# Designing a minibinder against the putative ribosomal N-acetyltransferase YdaF

The binder covers a surface of YdaF from Aneurinibacillus soli where a strand lies beside a helix, close to the target's N-terminal segment. This surface offers aliphatic and aromatic side chains, exposed backbone groups and several glutamates. The starting binder is a helical protein of 94 residues.

Target sequence: MLKETSELVGSCGYNNWIKEEGHRGEIGYDLGKEYWGQGIAAEVLEAMLDYGFTEMKLNRVEALVEPENIASIKMLKRIGFQKEGLLRDYQFVKGKFIDLEMHSLLKRDRMIQDTK

Starting binder sequence: MIVNYVFRLYLALVIARRGGISVEEAKRAFREIREEAEREMRREFPERDARELLEVFGREVREEEELLDARDYRRVGRRIFRLARYVAKFELAN

This is the structural model for those sequences.
Amino acid sequence: MLKETSELVGSCGYNNWIKEEGHRGEIGYDLGKEYWGQGIAAEVLEAMLDYGFTEMKLNRVEALVEPENIASIKMLKRIGFQKEGLLRDYQFVKGKFIDLEMHSLLKRDRMIQDTK
Amino acid sequence: MIVNYVFRLYLALVIARRGGISVEEAKRAFREIREEAEREMRREFPERDARELLEVFGREVREEEELLDARDYRRVGRRIFRLARYVAKFELAN
Repeated sequence: MLKETSELVGSCGYNNWIKEEGHRGEIGYDLGKEYWGQGIAAEVLEAMLDYGFTEMKLNRVEALVEPENIASIKMLKRIGFQKEGLLRDYQFVKGKFIDLEMHSLLKRDRMIQDTK
Repeated sequence: MIVNYVFRLYLALVIARRGGISVEEAKRAFREIREEAEREMRREFPERDARELLEVFGREVREEEELLDARDYRRVGRRIFRLARYVAKFELAN
């Protein structure tokens, strides 16, 4: 009936985890609009990446982003993700197929950026 | 994945620390997230593993709620990541 408080803040996590033969994960997040532009998503994403590369033993983390989501793309680039390409008609949402951009971050790229 | 609930705890903490929700709202979110995680633990793990995970997870979140009352966001964050490392042992092994 009423929305739970935990739903109001949003969600985040790994949407997919390929252990053997892949050592990769796909991250996702969904923040309420009132929380955009404050560094919240970036702060949480940095923690998720650190966890993924250490505790989940990932080699590669993927993010799928609508090409129109410029803010997310800029944030991913600042964190160190690289754009790999556009996946046409990759997802069926609300009655239509949409394109998604594949962005990725590798363990070795993260370690080079993190000198601490 | 149980660890996604830990990331949701961290998200709520970050928002609360930045003033986006009250401490009372953060504590309610922690309780709701804990309850959701506990239901998944009972559903997805053998009884022995679920019992251990339920005890550790429940205790840690309750202690984090107490630290939220004290506005000790730094300690809440440290405990959340400690919980994440504990959960990793369960999920990586399975």

Every structure here is computed, and every effect reflects how a prediction model rates the interface, with nothing measured. Each round makes substitutions in the parent sequence, meaning the best binder up to that point.

1. What does R8->H do in the binder's first helix? It is predicted to strengthen binding. The arginine only grazes the target, whereas the histidine rests against target L2, S11 and C12 and hydrogen-bonds to the C12 backbone. Binder Y5 and E32 also gain contact with target L2. A compact ring that can form hydrogen bonds probably fits beside this strand better than a long, charged chain. H8 joins the parent sequence.

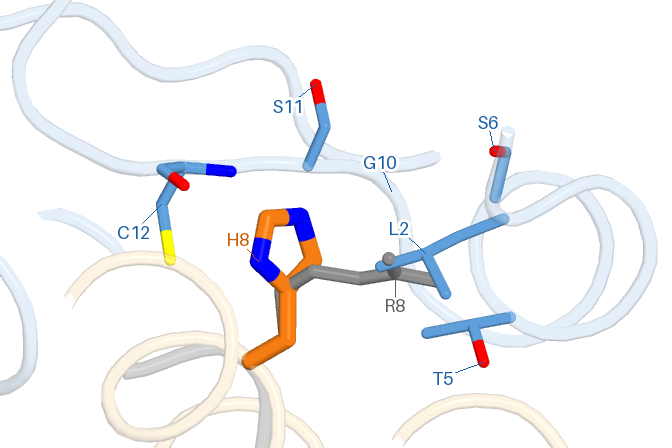
R8->H is shown near target L2, S11 and C12, with the old side chain gray, the new one orange and target residues blue. Only one of the repeated predictions is pictured each time, with dashes for its possible hydrogen bonds; the description keeps to bonds found in a majority of the models.

2. How does V3->N/F7->L/E32->D, spanning the first two helices, compare? Predicted binding is about the same, and the parent sequence stays. Binder N3 keeps target Y51 and adds W17, while leucine at position 7 meets target Y14, M48 and Y51 as phenylalanine does. Binder D32 still hydrogen-bonds to target T5 but gives up the backbone bonds to K3, E4 and T5. Keeping position 7 nonpolar and position 32 acidic may be enough, although opposing effects could cancel.

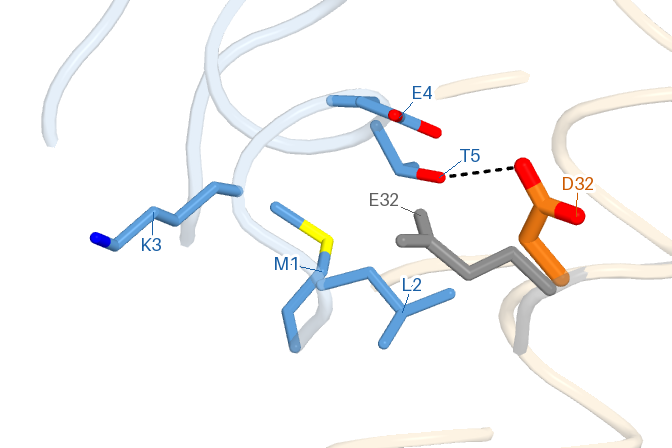
E32->D is shown beside target residues M1 through T5.

3. What follows from Y5->S/H8->L/Y10->I, all in the first helix? The design is predicted to bind more weakly and is set aside. Binder S5 loses target L2, and binder I10 no longer reaches target V44 and A47. Leucine at position 8 keeps only target S11, and its side chain cannot hydrogen-bond to the strand. Each of the three lost rings could contribute.

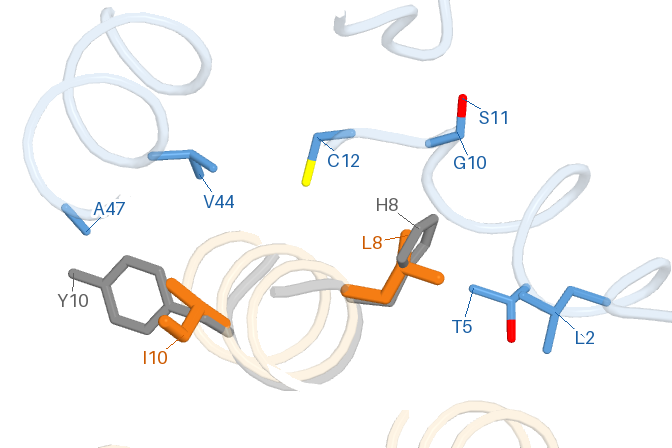
H8->L and Y10->I appear with target L2, S11, C12, V44 and A47.

4. How does the binder fare with M1->I/F7->L/I15->G, at its N-terminus and along the first helix? This is a predicted loss, so the parent sequence stands. Binder I1 keeps target W17 but trades Y14 and M56 for N16, and binder L7 retains the phenylalanine's partners. Glycine removes the side chain that lay against target V9, Y35 and I40, and it also tends to destabilize helices. That makes it a plausible cause, though it is not tested alone.

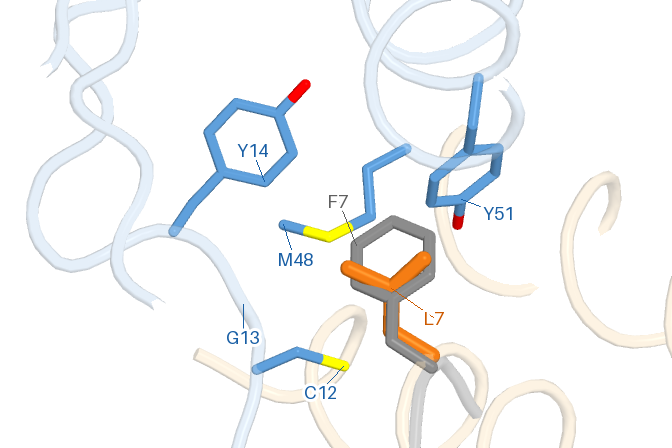
F7->L is shown among target Y14, M48 and Y51.

5. Does A84->G in the fourth helix make a difference? By the model, binding is about as likely as before, and alanine is retained. The methyl group's contact with target Y51 disappears, but the binder's backbone hydrogen bond to that tyrosine survives. The methyl group therefore seems to add little.

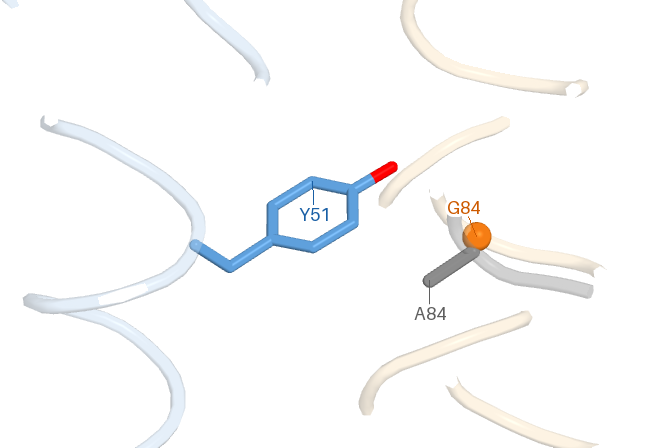
A84->G is shown next to target Y51.

6. What comes of M1->L/L54->A/A88->G, at the N-terminus and in the third and fourth helices? The design is predicted to bind more tightly, and all three substitutions enter the parent sequence. Binder L1 keeps target W17 while releasing Y14 and M56, and position 54 has no lasting target contact in either form. Binder G88 exchanges packing against target Y51 and E55 for a backbone hydrogen bond to Y51. Removing the methyl group may let the tyrosine approach the backbone, but no single substitution can be credited.

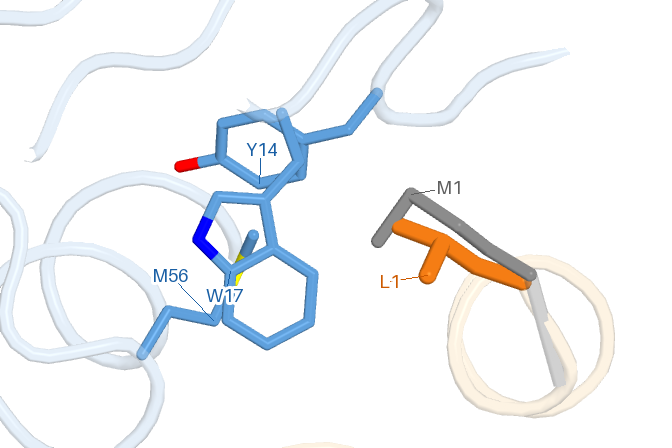
M1->L appears with target Y14, W17 and M56.

7. What is the effect of F7->Y/I15->L/R18->Y along the first helix? It is predicted to weaken binding greatly and is not kept. Binder Y7 trades target Y14 for A47, and binder L15 trades target Y35 for W36. Binder Y18 still touches target I40 but lacks the arginine's salt bridge to E43 and hydrogen bond to the Q38 backbone. Losing that charge pair and putting a hydroxyl into a largely nonpolar site could both be costly.

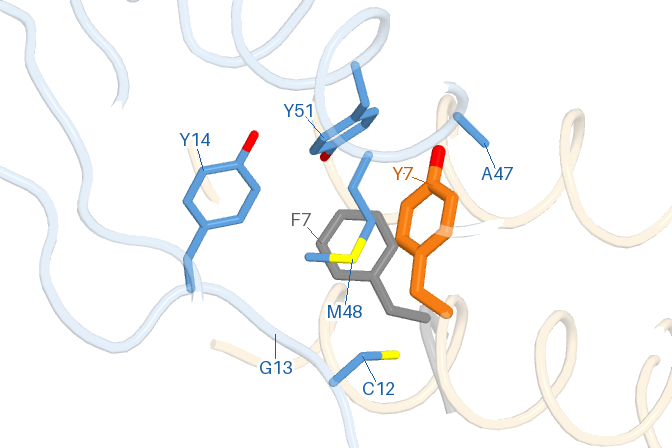
F7->Y is shown among target Y14, A47, M48 and Y51.

8. Where does L11->I/A84->V/E91->D, in the first and fourth helices, leave the design? It is far less likely to bind, by the model, and the parent sequence stays. Binder I11 loses target G10 and L31, perhaps because isoleucine branches closer to the backbone than leucine. Binder V84 lacks the backbone hydrogen bond to target Y51, and the shorter binder D91 scarcely reaches target W17 and K19. Chemically conservative substitutions can together disturb several parts of an interface.

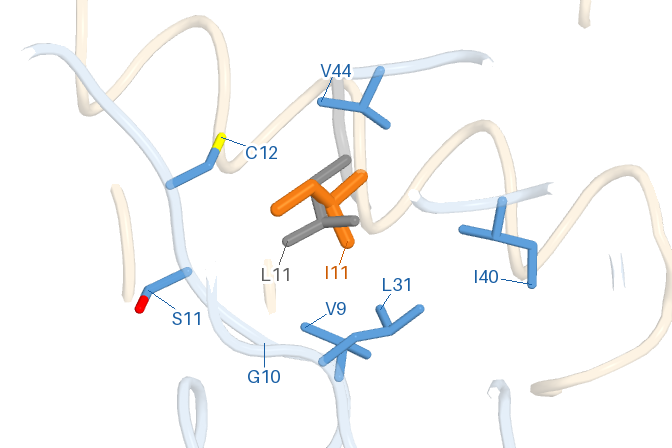
L11->I appears with target V9, G10, C12, L31 and V44.

9. What happens with L92->R, near the end of the fourth helix? Weaker binding is predicted, so leucine stays. The leucine lies against target W17 and K57, whereas the arginine turns to target E55, making a salt bridge and a hydrogen bond to its backbone. Binder Y5 and H8 also lose target L2. The new polar contacts apparently do not repay the lost packing.

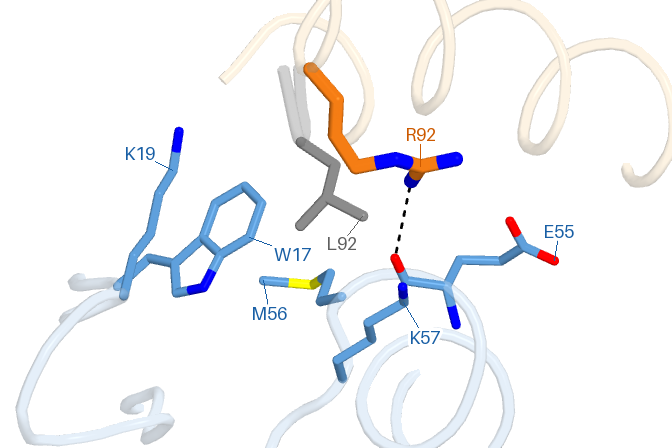
L92->R is shown with target W17, E55 and K57.

10. How does V3->I/L11->Y/E32->K in the first two helices turn out? It is predicted to weaken binding and is dropped. Binder I3 keeps target Y51. The bulkier binder Y11 reaches target I40 but leaves strand residues S11 and C12. Binder K32 touches target E4 without the glutamate's hydrogen bonds to K3, E4 and T5. Either of the last two substitutions could explain the result.

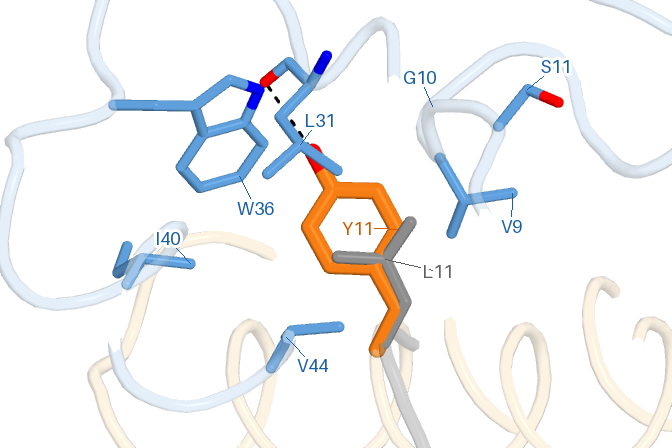
L11->Y appears among target V9, G10, S11, L31, I40 and V44.

11. What about L1->I/N4->K/E25->Y, at the N-terminus and in the first two helices? The predicted loss is large, and the parent sequence is unchanged. Binder positions 1 and 25 keep their respective target partners, W17 and L8. Binder K4, however, loses the asparagine's contact with target G13 and its hydrogen bond to the Y14 backbone, and binder F7 also parts from Y14. A short amide probably suits this close approach to the strand better than lysine does.

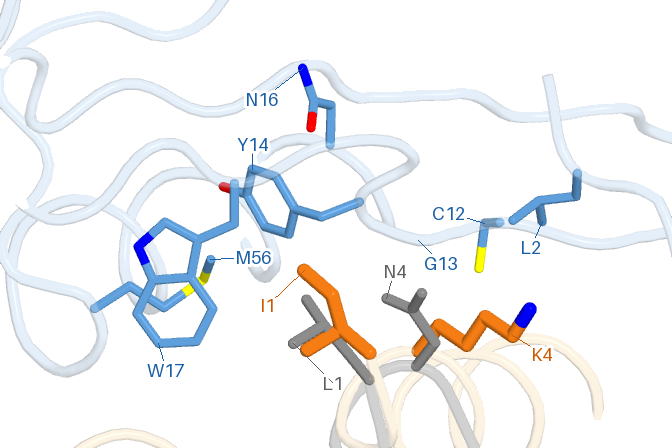
N4->K and L1->I are shown near target C12, G13, Y14 and W17.

12. How does F7->Q in the first helix perform on its own? The design is predicted to bind much more weakly, so phenylalanine remains. Glutamine touches target G13 and M48 but loses the aromatic residues Y14 and Y51. Since leucine is tolerated in round 2, the site seems to need a nonpolar side chain more than it needs a ring.

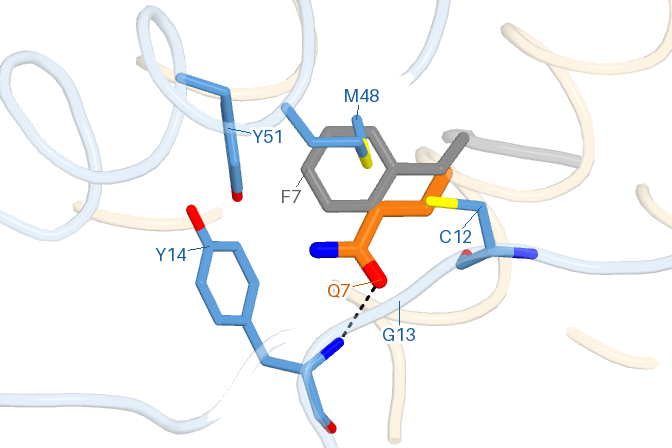
F7->Q is shown with target G13, Y14, M48 and Y51.

13. What does E91->L bring to the fourth helix? It makes binding less likely, by the model, and is not adopted. The leucine keeps both the contact with target W17 and the backbone hydrogen bond to target K19, so the local contacts do not explain the outcome. Elsewhere, hydrogen bonds from binder Y10 to target E43 and from binder E32 to target K3 disappear, with no clear link to the substitution.

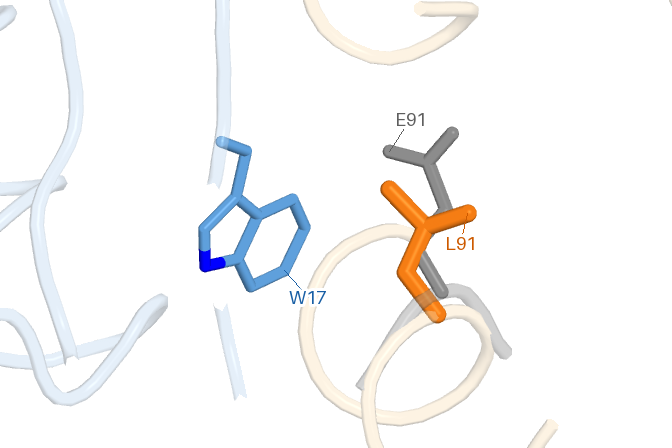
E91->L appears beside target W17.

14. What results from N4->R/E36->R/L92->E, in the first, second and fourth helices? Binding is predicted to weaken sharply, and none is carried forward. Binder R4 loses the hydrogen bond to the target Y14 backbone, as lysine does in round 11. Binder R36 leaves target M1 and L2 for T5, and binder E92 lets go of target W17 and K57. A new salt bridge between binder R85 and target E55 apparently cannot offset changes at three separate sites.

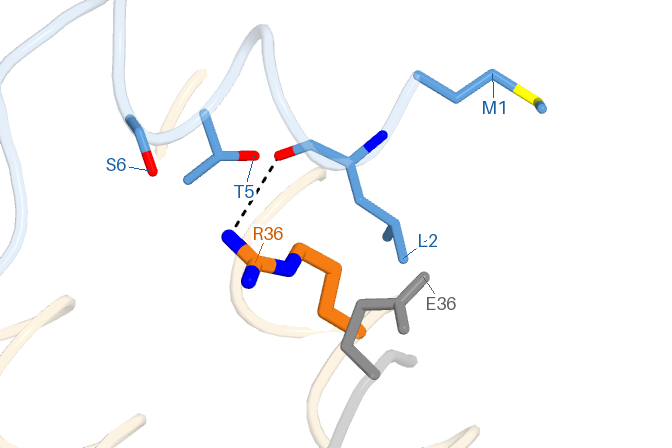
E36->R is shown near target M1, L2, T5 and S6.

15. How does H8->A/E32->K/R85->L, across the same three helices, compare with the parent sequence? It is a predicted loss and is set aside. Binder A8 keeps target L2 but loses S11 and C12, including the backbone hydrogen bond. Binder K32 again lacks hydrogen bonds to the target's N-terminal segment, while binder L85 touches target E55 as the arginine does. The missing hydrogen bonds are the likelier cause.

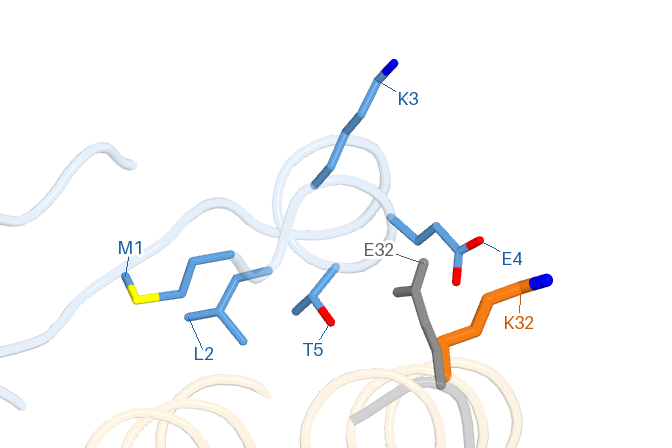
E32->K appears alongside target residues M1 through T5.

16. What does L11->I/V14->L/E25->M do in the first two helices? The model makes this design much less likely to bind, so the parent sequence holds. Binder I11 again loses target G10, binder L14 keeps target I40 and E43, and binder M25 leaves target L8. Binder I15 also loses target I40. These modest shifts only partly explain so large an effect, though altered branching may change how the first helix sits.

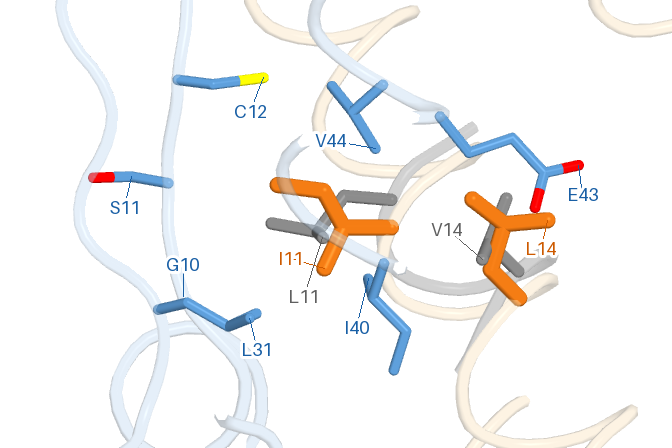
L11->I and V14->L are shown with target G10, L31, I40, E43 and V44.

17. What is the effect of E32->K alone in the second helix? It is predicted to weaken binding, and glutamate stays. Lysine might seem a good match for nearby target E4, yet it only brushes E4 and T5. The glutamate, despite its like charge, hydrogen-bonds to the backbone of target K3, E4 and T5. Its carboxylate probably accepts bonds from the free amides at the start of that helix, which lysine cannot do.

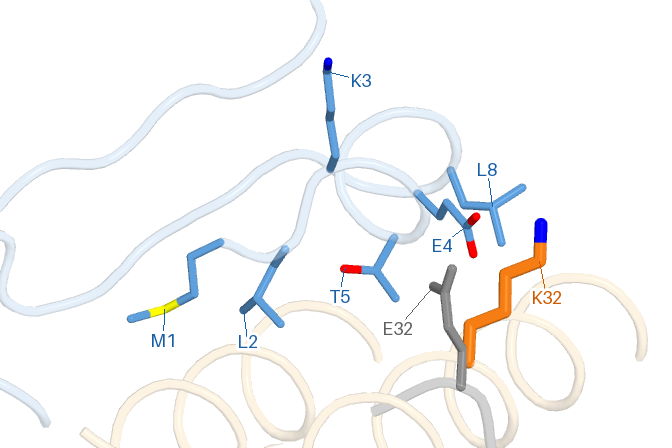
E32->K is shown with target K3, E4, T5 and L8.

The best design is the one from round 6, carrying M1->L/R8->H/L54->A/A88->G. It is predicted to bind far more tightly than the starting binder, and the model is confident in its interface.

Final binder sequence: LIVNYVFHLYLALVIARRGGISVEEAKRAFREIREEAEREMRREFPERDARELAEVFGREVREEEELLDARDYRRVGRRIFRLARYVGKFELAN

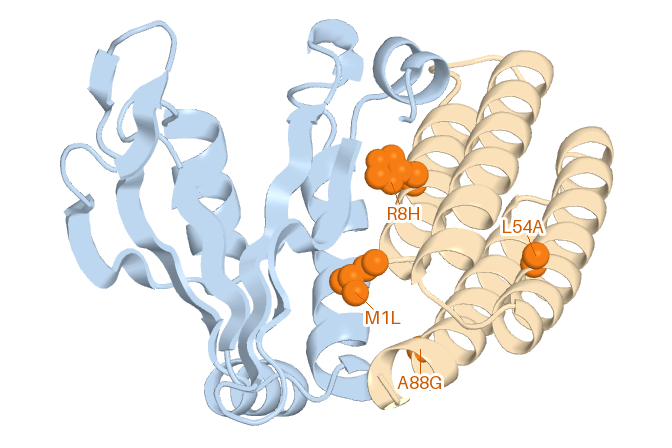
The whole final complex has the target in pale blue, the binder in pale orange and side chains that differ from the start as orange spheres.

The predictions favor a binder whose first helix combines nonpolar packing with hydrogen bonds to the target's strand. Position 7 needs a hydrophobic side chain, phenylalanine or possibly leucine, against target Y14, M48 and Y51. Compact polar residues, binder N4 and H8, reach the backbone of target Y14 and C12. Binder L11 and I15 cover the patch around target V9, L31, I40 and V44, while binder R18 pairs with target E43. The evidence for positions 4, 11, 15 and 18 comes only from combined substitutions.

Around that helix, the predictions favor an acidic residue at binder position 32 for the target's N-terminal backbone, small residues at 84 and 88 beside target Y51, and binder E91 and L92 against target W17. Single substitutions argue against glutamine at 7, lysine at 32, leucine at 91 and arginine at 92. Combined ones also caution against long basic side chains at 4, isoleucine or tyrosine at 11, and glycine at 15. On this surface, the predictions favor keeping backbone hydrogen bonds and close nonpolar packing over trading them for a new charge pair.